# Binding a HIT domain-containing protein with a helical minibinder

The site on this HIT domain-containing protein from Actinomycetes posed a mixed chemical problem. Hydrophobic side chains lay among charged residues and exposed loop backbone, so a binder had to cover greasy surface without leaving polar groups stranded. All the structures and binding outcomes here were computed from modeled complexes, and none was measured.

Target sequence: MENDCLFCRIVNGDLEASVVHRDAMIMAFMDLIPVSPGHLLVIPVEHHEAITDLPAEVGARMWSFAHRAASAVVHVGKATGVNLWMAQGRDAQQSVFHSHLHVIPRVAGDGMVVSAPDRVADRAALDTVAEALRVRLAGSDPGISSHTPRETRAPK

Starting binder, 93 residues: GFDSEEDKKAFKKRFKKQLKINIKMDSDEEDLDKLADKGWDVLKKLGKKYAKKGYSPEQTELILMLKLQKLAAMAKNPEDPEVLAKLLEKIGQ

This is the structural model for those sequences.
């Protein structure tokens, strides 16, 4: 745990929070500055700054809990929608560098806006990027390699 | 709570450390010290406001830091002392 991390201090009990859940891998607690009533955070117990730093099992546990929590906050808070969102890095507006998954109940007029450029990409550009991604992801498949046993993409 | 010089000194040390770590400010110590003074003034205002919501002084400081980091994450030049000073003023309103 990092002494200077605000979320680590919540995990170890040095800062109070309205806790929804705690297990060996994850903790869930209410956001102090919520978009709407029921807005909560799901975090790893261990300090990991980025999405890509999360061990796969921890990330899966975080998402599994957030999926259940989304149903709960819609029911309890009478929300008409829900967002699940995570950010990695300053350009994605990550504000606390302890990875956290937001569960945000949504209601009309809640003041939250999600926007993106209104631009249609060239089909050839999409196909090019998709091919590059397929190649890279095939080399990183969990469990069994997509290559033959004699041909591996062993890390260096 | 929020009135002793000892509490102010301790807060300013923590606040400047958080600015360096989370906002990655590389400003000189005089700029950081001025920001910490402003942070203290805002913390005192929030202390009265958030005590009514059931928050301790420690939780009020946490709320201040979370608000500032959230606004800084959306700002164009968050490491600029003048930008942070304006964000602190906004939080204190």
């Amino acid at each position: 745990m990092e002494n200077d991390c605000l979320f680590c201090r919540i995990v170890n009990g040095d800062l109070e929070a309205s806790v929804v859940h705690r297990d060996a891998m994850i903790m869930a607690f209410m956001d102090l500055i919520p978009v709407s009533p029921g807005h909560l955070l799901v975090i790893p117990v261990e300090h990991h700054e980025a999405i890509t730093d999360l061990p796969a099992e921890v990330g899966a546990r975080m998402w599994s809990f957030a999926h259940r929590a989304a149903s709960a906050v819609v029911h309890v808070g009478k929300a008409t929608g829900v967002n699940l969102w995570m950010a990695q890095g300053r350009d994605a507006q990550q504000s606390v560098f302890h990875s956290h998954l937001h569960v945000i109940p949504r209601v009309a007029g809640d003041g939250m806006v999600v926007s993106a450029p209104d631009r249609v990409a060239d089909r050839a550009a999409l196909d090019t990027v998709a091919e590059a991604l397929r190649v890279r992801l095939a080399g990183s498949d969990p469990g069994i390699s997509s290559h033959t046993p004699r041909e591996t993409r062993a890390p260096k | 709570g929020f009135d002793s010089e000892e509490d102010k000194k301790a807060f300013k040390k923590r606040f400047k450390k958080q600015l360096k770590i989370n906002i990655k400010m590389d400003s000189d110590e005089e700029d950081l010290d001025k920001l910490a003074d402003k942070g203290w003034d805002v913390l005192k205002k929030l202390g009265k406001k958030y005590a009514k919501k059931g928050y301790s002084p420690e939780q009020t400081e946490l709320i201040l830091m979370l608000k500032l980091q959230k606004l800084a994450a959306m700002a164009k030049n968050p490491e600029d002392p003048e930008v942070l000073a304006k964000l602190l003023e906004k939080i204190g309103q």

Each variant was built on the best design so far, called the baseline. Mutations always refer to the binder.

## Where helices 1 and 3 meet the target

The first variant combined Q69L and K70R in helix 3 with E82K in helix 4. Q69 had rested on target S95 and hydrogen-bonded to its backbone, K70 had grazed target I33 and S95, and E82 had made no lasting contact. Together, the mutations were expected to strengthen the complex.

L69 stayed against S95, R70 formed a salt bridge with target D31 and a hydrogen bond to the I33 backbone, and K82 remained free. Binder Q18 also gained contact with target L6, and binder N22 bonded to the backbone of target F97. The benefit may therefore have been spread across the interface. This variant became the baseline.

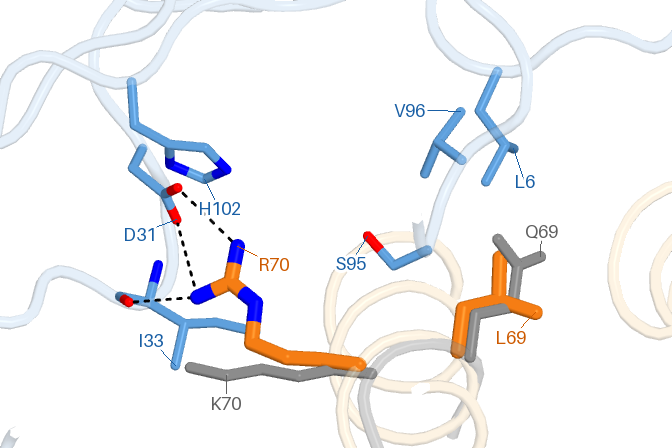
K70R and Q69L near target D31, I33 and S95, with old side chains gray, new ones orange and target residues blue. In every panel, a dashed line is a polar contact in that particular model; the text counts only contacts that most of the models share.

Next came K17Y and N22R in helix 1, with Q59T in helix 3. K17 had paired with target D4, N22 had bonded to the target F97 backbone, and Q59 had brushed target E16. The prediction flagged a large loss of affinity.

No reliable pose emerged. Removing both a charge pair and a backbone hydrogen bond plausibly loosened helix 1.

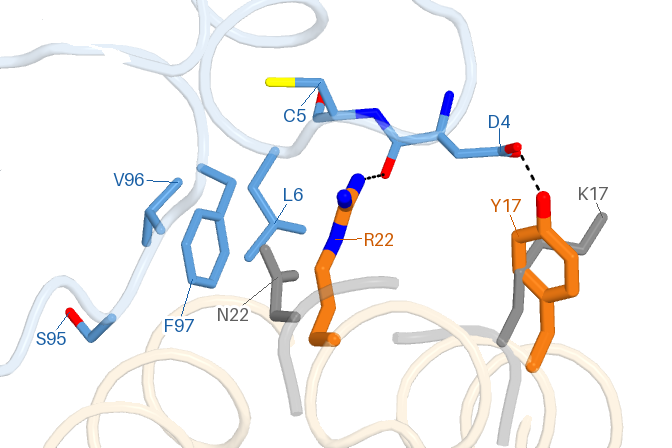
N22R and K17Y near target D4, L6 and F97.

Another variant carried I21M, D28A and R70K. I21 in helix 1 had leaned on target D4, loop residue D28 had lacked a steady partner, and R70 had engaged target D31 and I33. This binder was predicted to roughly match the baseline, and it was not kept.

M21 reached target C5 as well as D4, while K70 lost the arginine's bonds and binder K17 lost its packing against D4. Either gains offset losses, or those arginine bonds mattered less than they appeared to.

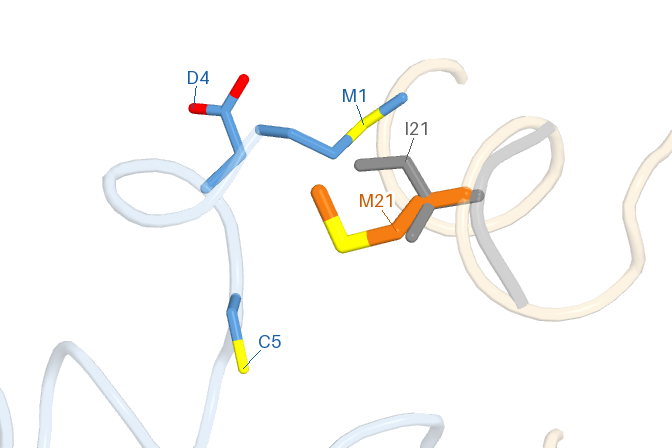
I21M beside target M1, D4 and C5.

## Helix 3 and the binder loops

L62E and M74Q in helix 3 came with P78N in the following loop. L62 had nestled among target L6, L15 and L32, M74 had skimmed target Q93, and P78 had rested on target R90. As modeled, the mutations made the binder bind worse.

E62 retained only L32, binder I63 lost that same leucine, and Q74 and N78 made only glancing contact. A carboxylate is costly to strip of water, which probably made it a poor partner for leucines.

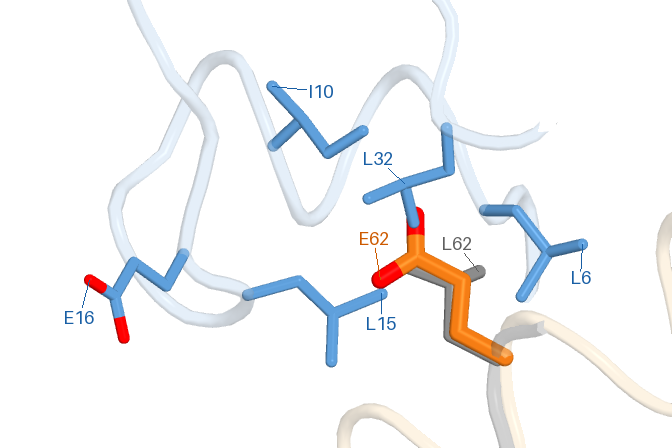
L62E among target L6, L15 and L32.

I23T, K24R and A73F were tried together. I23, ending helix 1, had bonded through its backbone to target R90, and loop residue K24 had grazed target R90 and F97. A73 in helix 3 had sat against target Q93 and S95. The variant was predicted to lose a great deal of affinity.

It could not be placed with confidence. A phenyl ring may not have fitted where a methyl group met the target loop, though that mutation was not isolated.

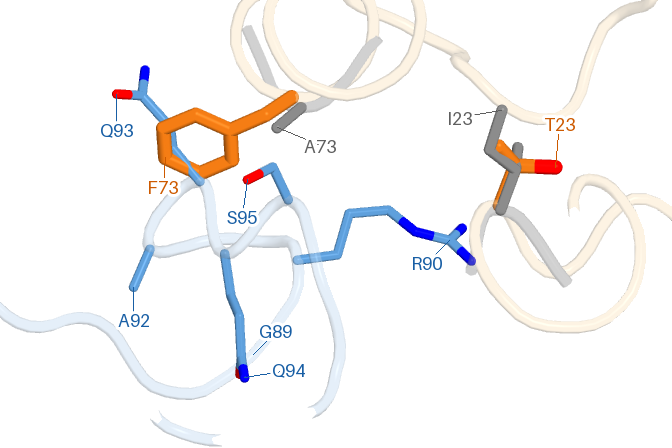
A73F and I23T, with the variant laid onto the earlier design's pose, near target R90, Q93 and S95.

The next set was K24L, R70V and E79F. K24 had lightly touched the target, while R70 and loop residue E79 had formed salt bridges with target D31 and R90, respectively. What these mutations did, basically, was reduce predicted binding.

L24 made no steady contact, V70 only brushed target S95, and F79 lay against R90 with no charge to offer. Binder I23 also lost its backbone bond to R90. Hydrophobic contact apparently did not repay the lost polar pairing.

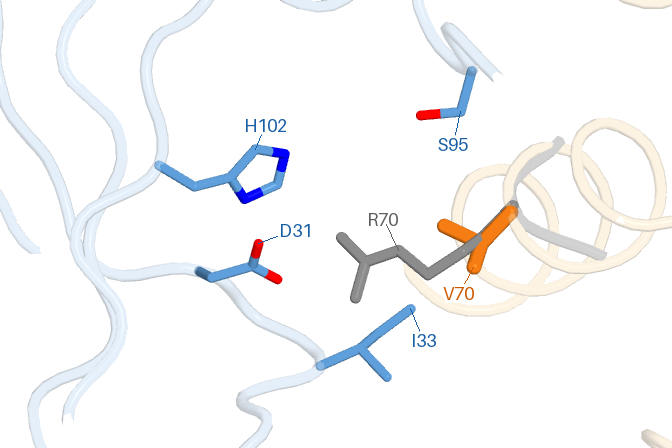
R70V near target D31, I33 and S95.

K17N and N22F were combined with E58Y in helix 3. K17 had paired with target D4, N22 had bonded to the target F97 backbone, and E58 had lain against target L15. These mutations were expected to weaken the complex greatly.

There was no dependable pose to inspect. Asparagine lacks lysine's charge and a phenyl ring cannot replace an amide's hydrogen bond, which again suggested that helix 1 relied on polar contacts.

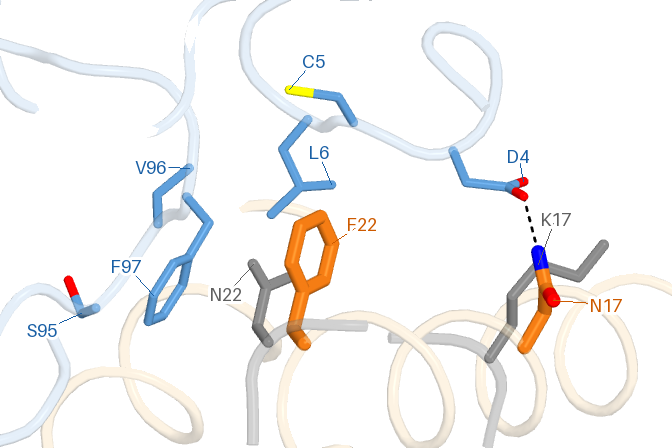
N22F and K17N near target D4, S95 and F97.

M65W, L69T and R70M all fell in helix 3. M65 had just reached target L6, L69 had covered target S95, and R70 had held target D31 and I33. The calculation flagged a severe loss of affinity.

The pose was uncertain. Added bulk at 65, a β-branched residue less suited to a helix at 69, and lost charge at 70 could each have contributed.

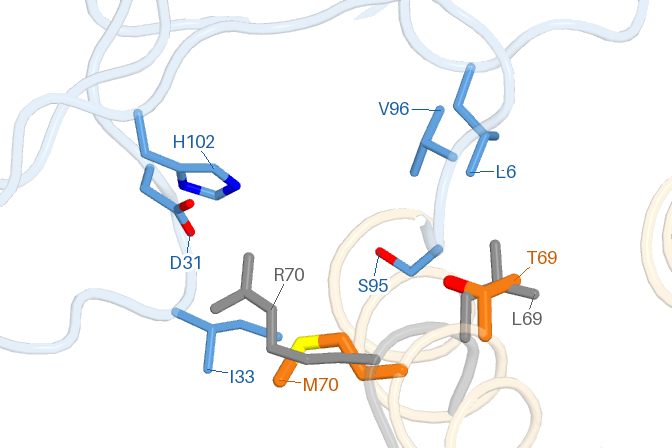
R70M and L69T near target D31, I33 and S95.

## The end of helix 1 and its surroundings

I23V was paired with L64F in helix 3. I23 had bonded to target R90 through its main chain, and L64 had made no steady target contact. This binder was predicted to outbind the baseline, and both mutations were carried forward.

V23 kept the backbone bond, and F64 likewise had no steady target partner. Their contacts did not explain the gain, though altered packing within the binder was a possibility.

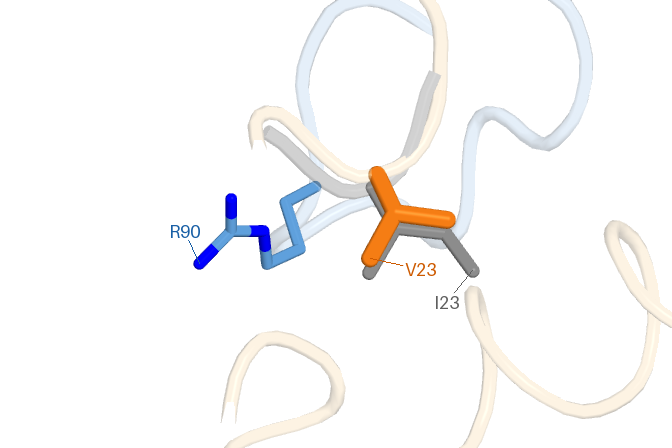
I23V beside target R90.

Q18Y, L66Y and P78Q followed. Q18 in helix 1 had bonded to the target D4 backbone and touched target L6, L66 in helix 3 had met target L32, and P78 had rested on target R90. In the model, these mutations made binding far worse.

No trustworthy pose was found. The tyrosines may have crowded the interface, with the loss of glutamine's hydrogen bond adding to the cost.

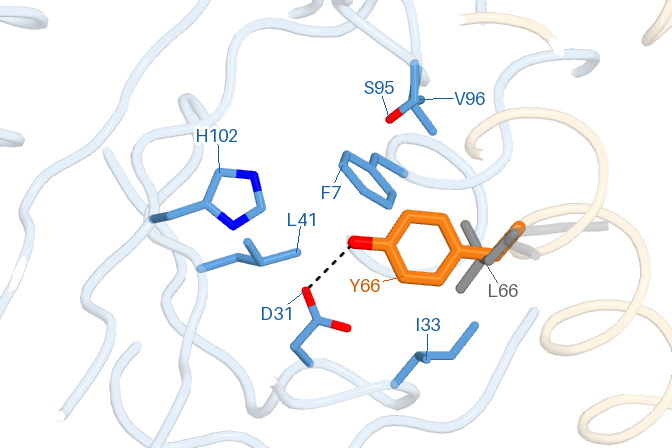
L66Y near target F7, D31, I33 and V96.

The next variant held V23P, E58M and A73Q. V23 had bonded to target R90, E58 had touched target L15, and A73 had fitted against target Q93 and S95. It was predicted to lose affinity heavily.

M58 and Q73 kept those partners, but P23 lost R90. Binder N22 switched its bond from target F97 to S95, and binder K17 and K24 lost salt bridges to target D4 and E49, despite some new packing by helix 3. Proline, which lacks a backbone NH, or the larger residue at 73 may have shifted the binder.

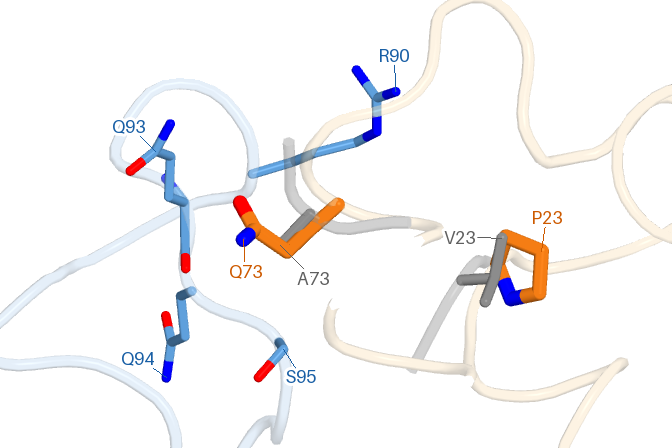
A73Q and V23P near target R90, Q93 and S95.

I21Y, N22V and V23Q changed consecutive residues that had contacted target D4, F97 and R90, respectively. Their net effect was to reduce computed binding.

Y21 spread over target E2, D4 and C5. V22 touched F97 and bonded through its backbone to R90, which Q23 scarcely reached. However, the bond to the F97 backbone vanished, as did the salt bridges of binder K24 and E79. The new contacts seemed insufficient to replace these.

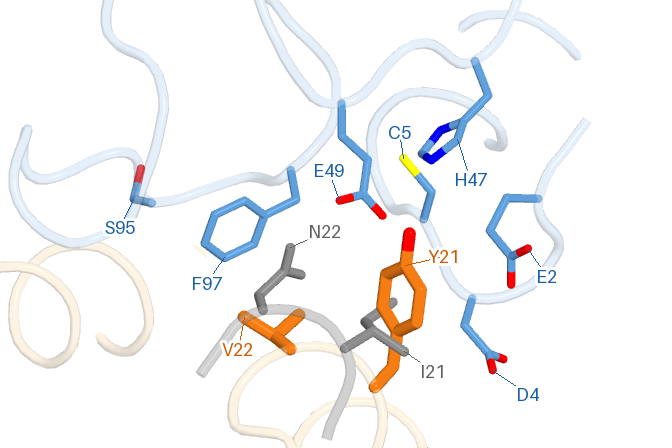
I21Y and N22V near target E2, D4, C5 and F97.

I21L was then paired with A73K. I21 had leaned on target D4, and A73 on target Q93 and S95. The pair was expected to weaken the complex sharply.

The binder could not be reliably positioned. Because I21L was conservative, suspicion fell on position 73, where phenylalanine and glutamine had also accompanied large losses.

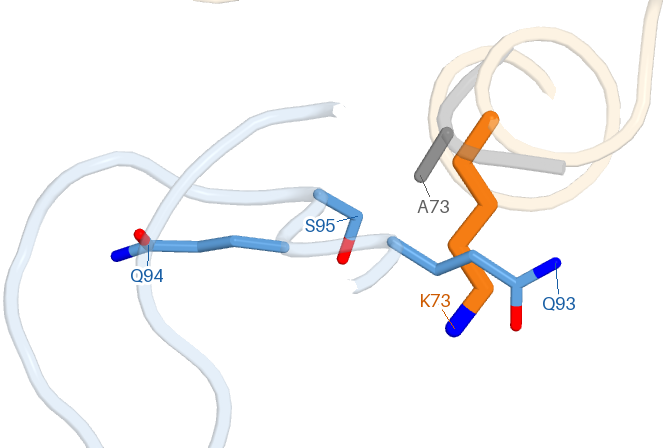
A73K beside target Q93, Q94 and S95.

I21R and K24I came with K67L in helix 3. I21 had touched target D4, K24 had paired with target E49 and lain on target F97, and K67 had met target I33. The prediction flagged a major affinity loss.

R21 kept D4 and gained a salt bridge to target E2, a hydrogen bond to target H47 and contact with target C5. L67 kept I33, and binder E58 paired with target R9. Yet I24 disengaged, binder L66 left target L32, and binder E79 lost its bridge to target R90. The new polar contacts were apparently worth less than those given up.

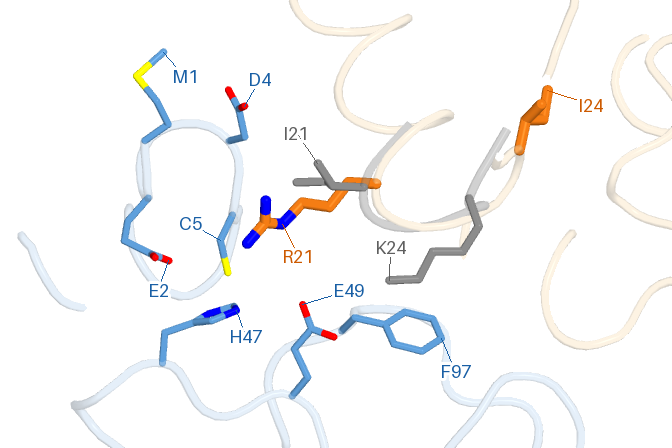
I21R and K24I near target E2, H47, E49 and F97.

## Helix 3 around target L32 and I33

Y55N, L66K and R70S were tested together. Loop residue Y55 had grazed target L32, L66 had pressed against it, and R70 had engaged target D31 and I33. This binder was predicted to fall far short of the baseline.

Its pose was unresolved. Lysine probably brought an unwelcome charge to hydrophobic surface, while serine could not supply the charge lost near D31.

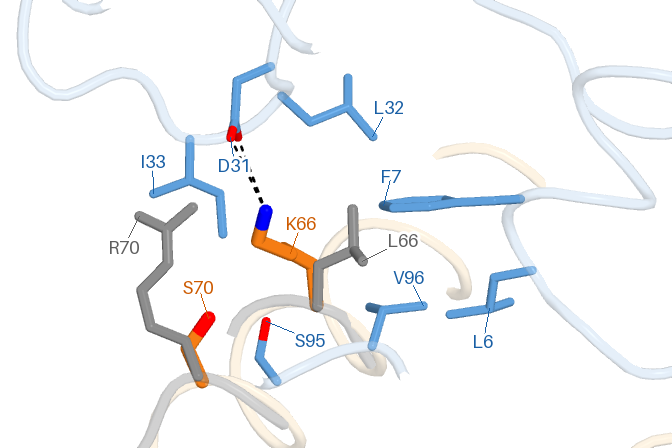
L66K and R70S near target D31, L32 and I33.

L62V was paired with L69M. L62 had spanned target L6, L15 and L32, and L69 had covered target S95. As modeled, the pair made the binder bind much worse.

V62 reached only L15, whereas M69 kept S95. Binder L66 gained contact with target L6 as binder Q18 lost it, and binder E58 paired with target R9. Valine was likely too short to span the leucines, suggesting that shape mattered at 62 as well as hydrophobicity.

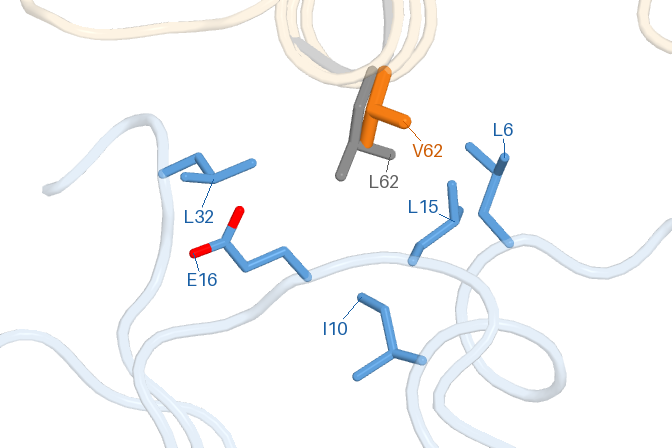
L62V among target L6, L15 and L32.

Q59N, I63L and R70K also lay in helix 3. Q59 had hydrogen-bonded to target E16, I63 had touched target L32, and R70 had bonded to target D31 and I33. The variant was predicted to gain affinity, and it became the baseline.

N59 bonded to the E16 backbone, L63 reached both L32 and I33, and K70 only grazed target I33 and S95. The new backbone bond and broader packing may have supplied the gain, although neither was isolated. Once again, lysine appeared acceptable at 70.

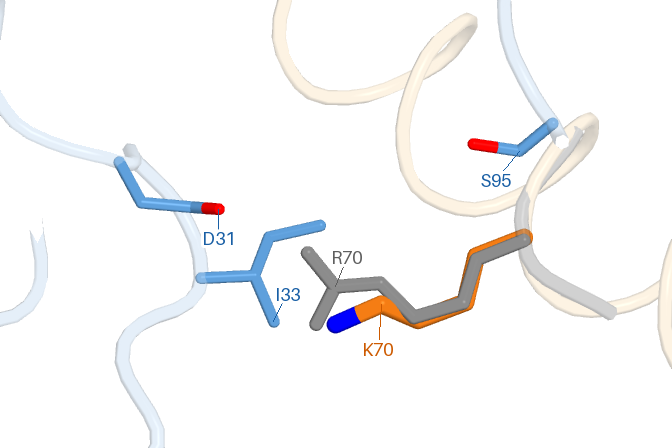
R70K near target D31, I33 and S95.

## The interface as a whole

That last variant was the best overall, with predicted binding far better than at the start. It carried I23V, Q59N, I63L, L64F, Q69L and E82K, with position 70 back at lysine. Its interface was modeled with confidence, although binder R14 sat near the like charge of target R9.

Final sequence: GFDSEEDKKAFKKRFKKQLKINVKMDSDEEDLDKLADKGWDVLKKLGKKYAKKGYSPENTELLFMLKLLKLAAMAKNPEDPKVLAKLLEKIGQ

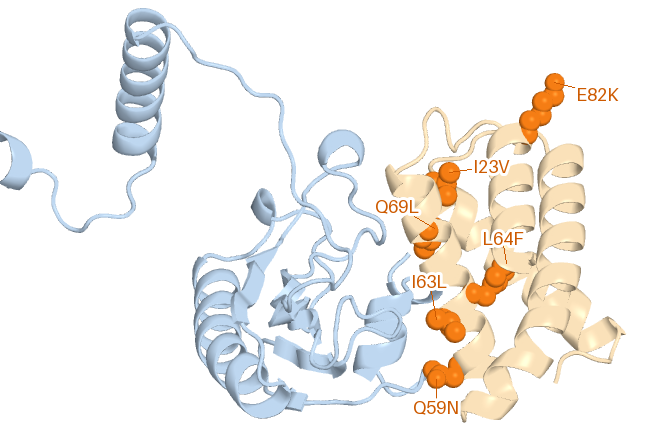
The whole final complex, with the target pale blue, the binder pale orange and side chains that differ from the start as orange spheres.

Because mutations came in groups, the preferences at single positions remained inferences. Around helix 1, the predictions favored polar anchors: K17 paired with target D4, and the amides of Q18 and N22 bonded to the backbone of target D4 and F97. They also favored keeping K24 against F97 and holding target R90 with the V23 backbone, P78 and an acidic E79.

Along helix 3, they favored a short amide at 59 for the target E16 backbone, leucines at 62, 63 and 66 by the hydrophobic patch of target L6, L32 and I33, leucine at 69 against target S95, a positive residue at 70, and a small alanine at 73. They disfavored charged or shorter side chains facing the target leucines, bulk at 73, proline at 23, and trading the polar anchors for extra contacts elsewhere.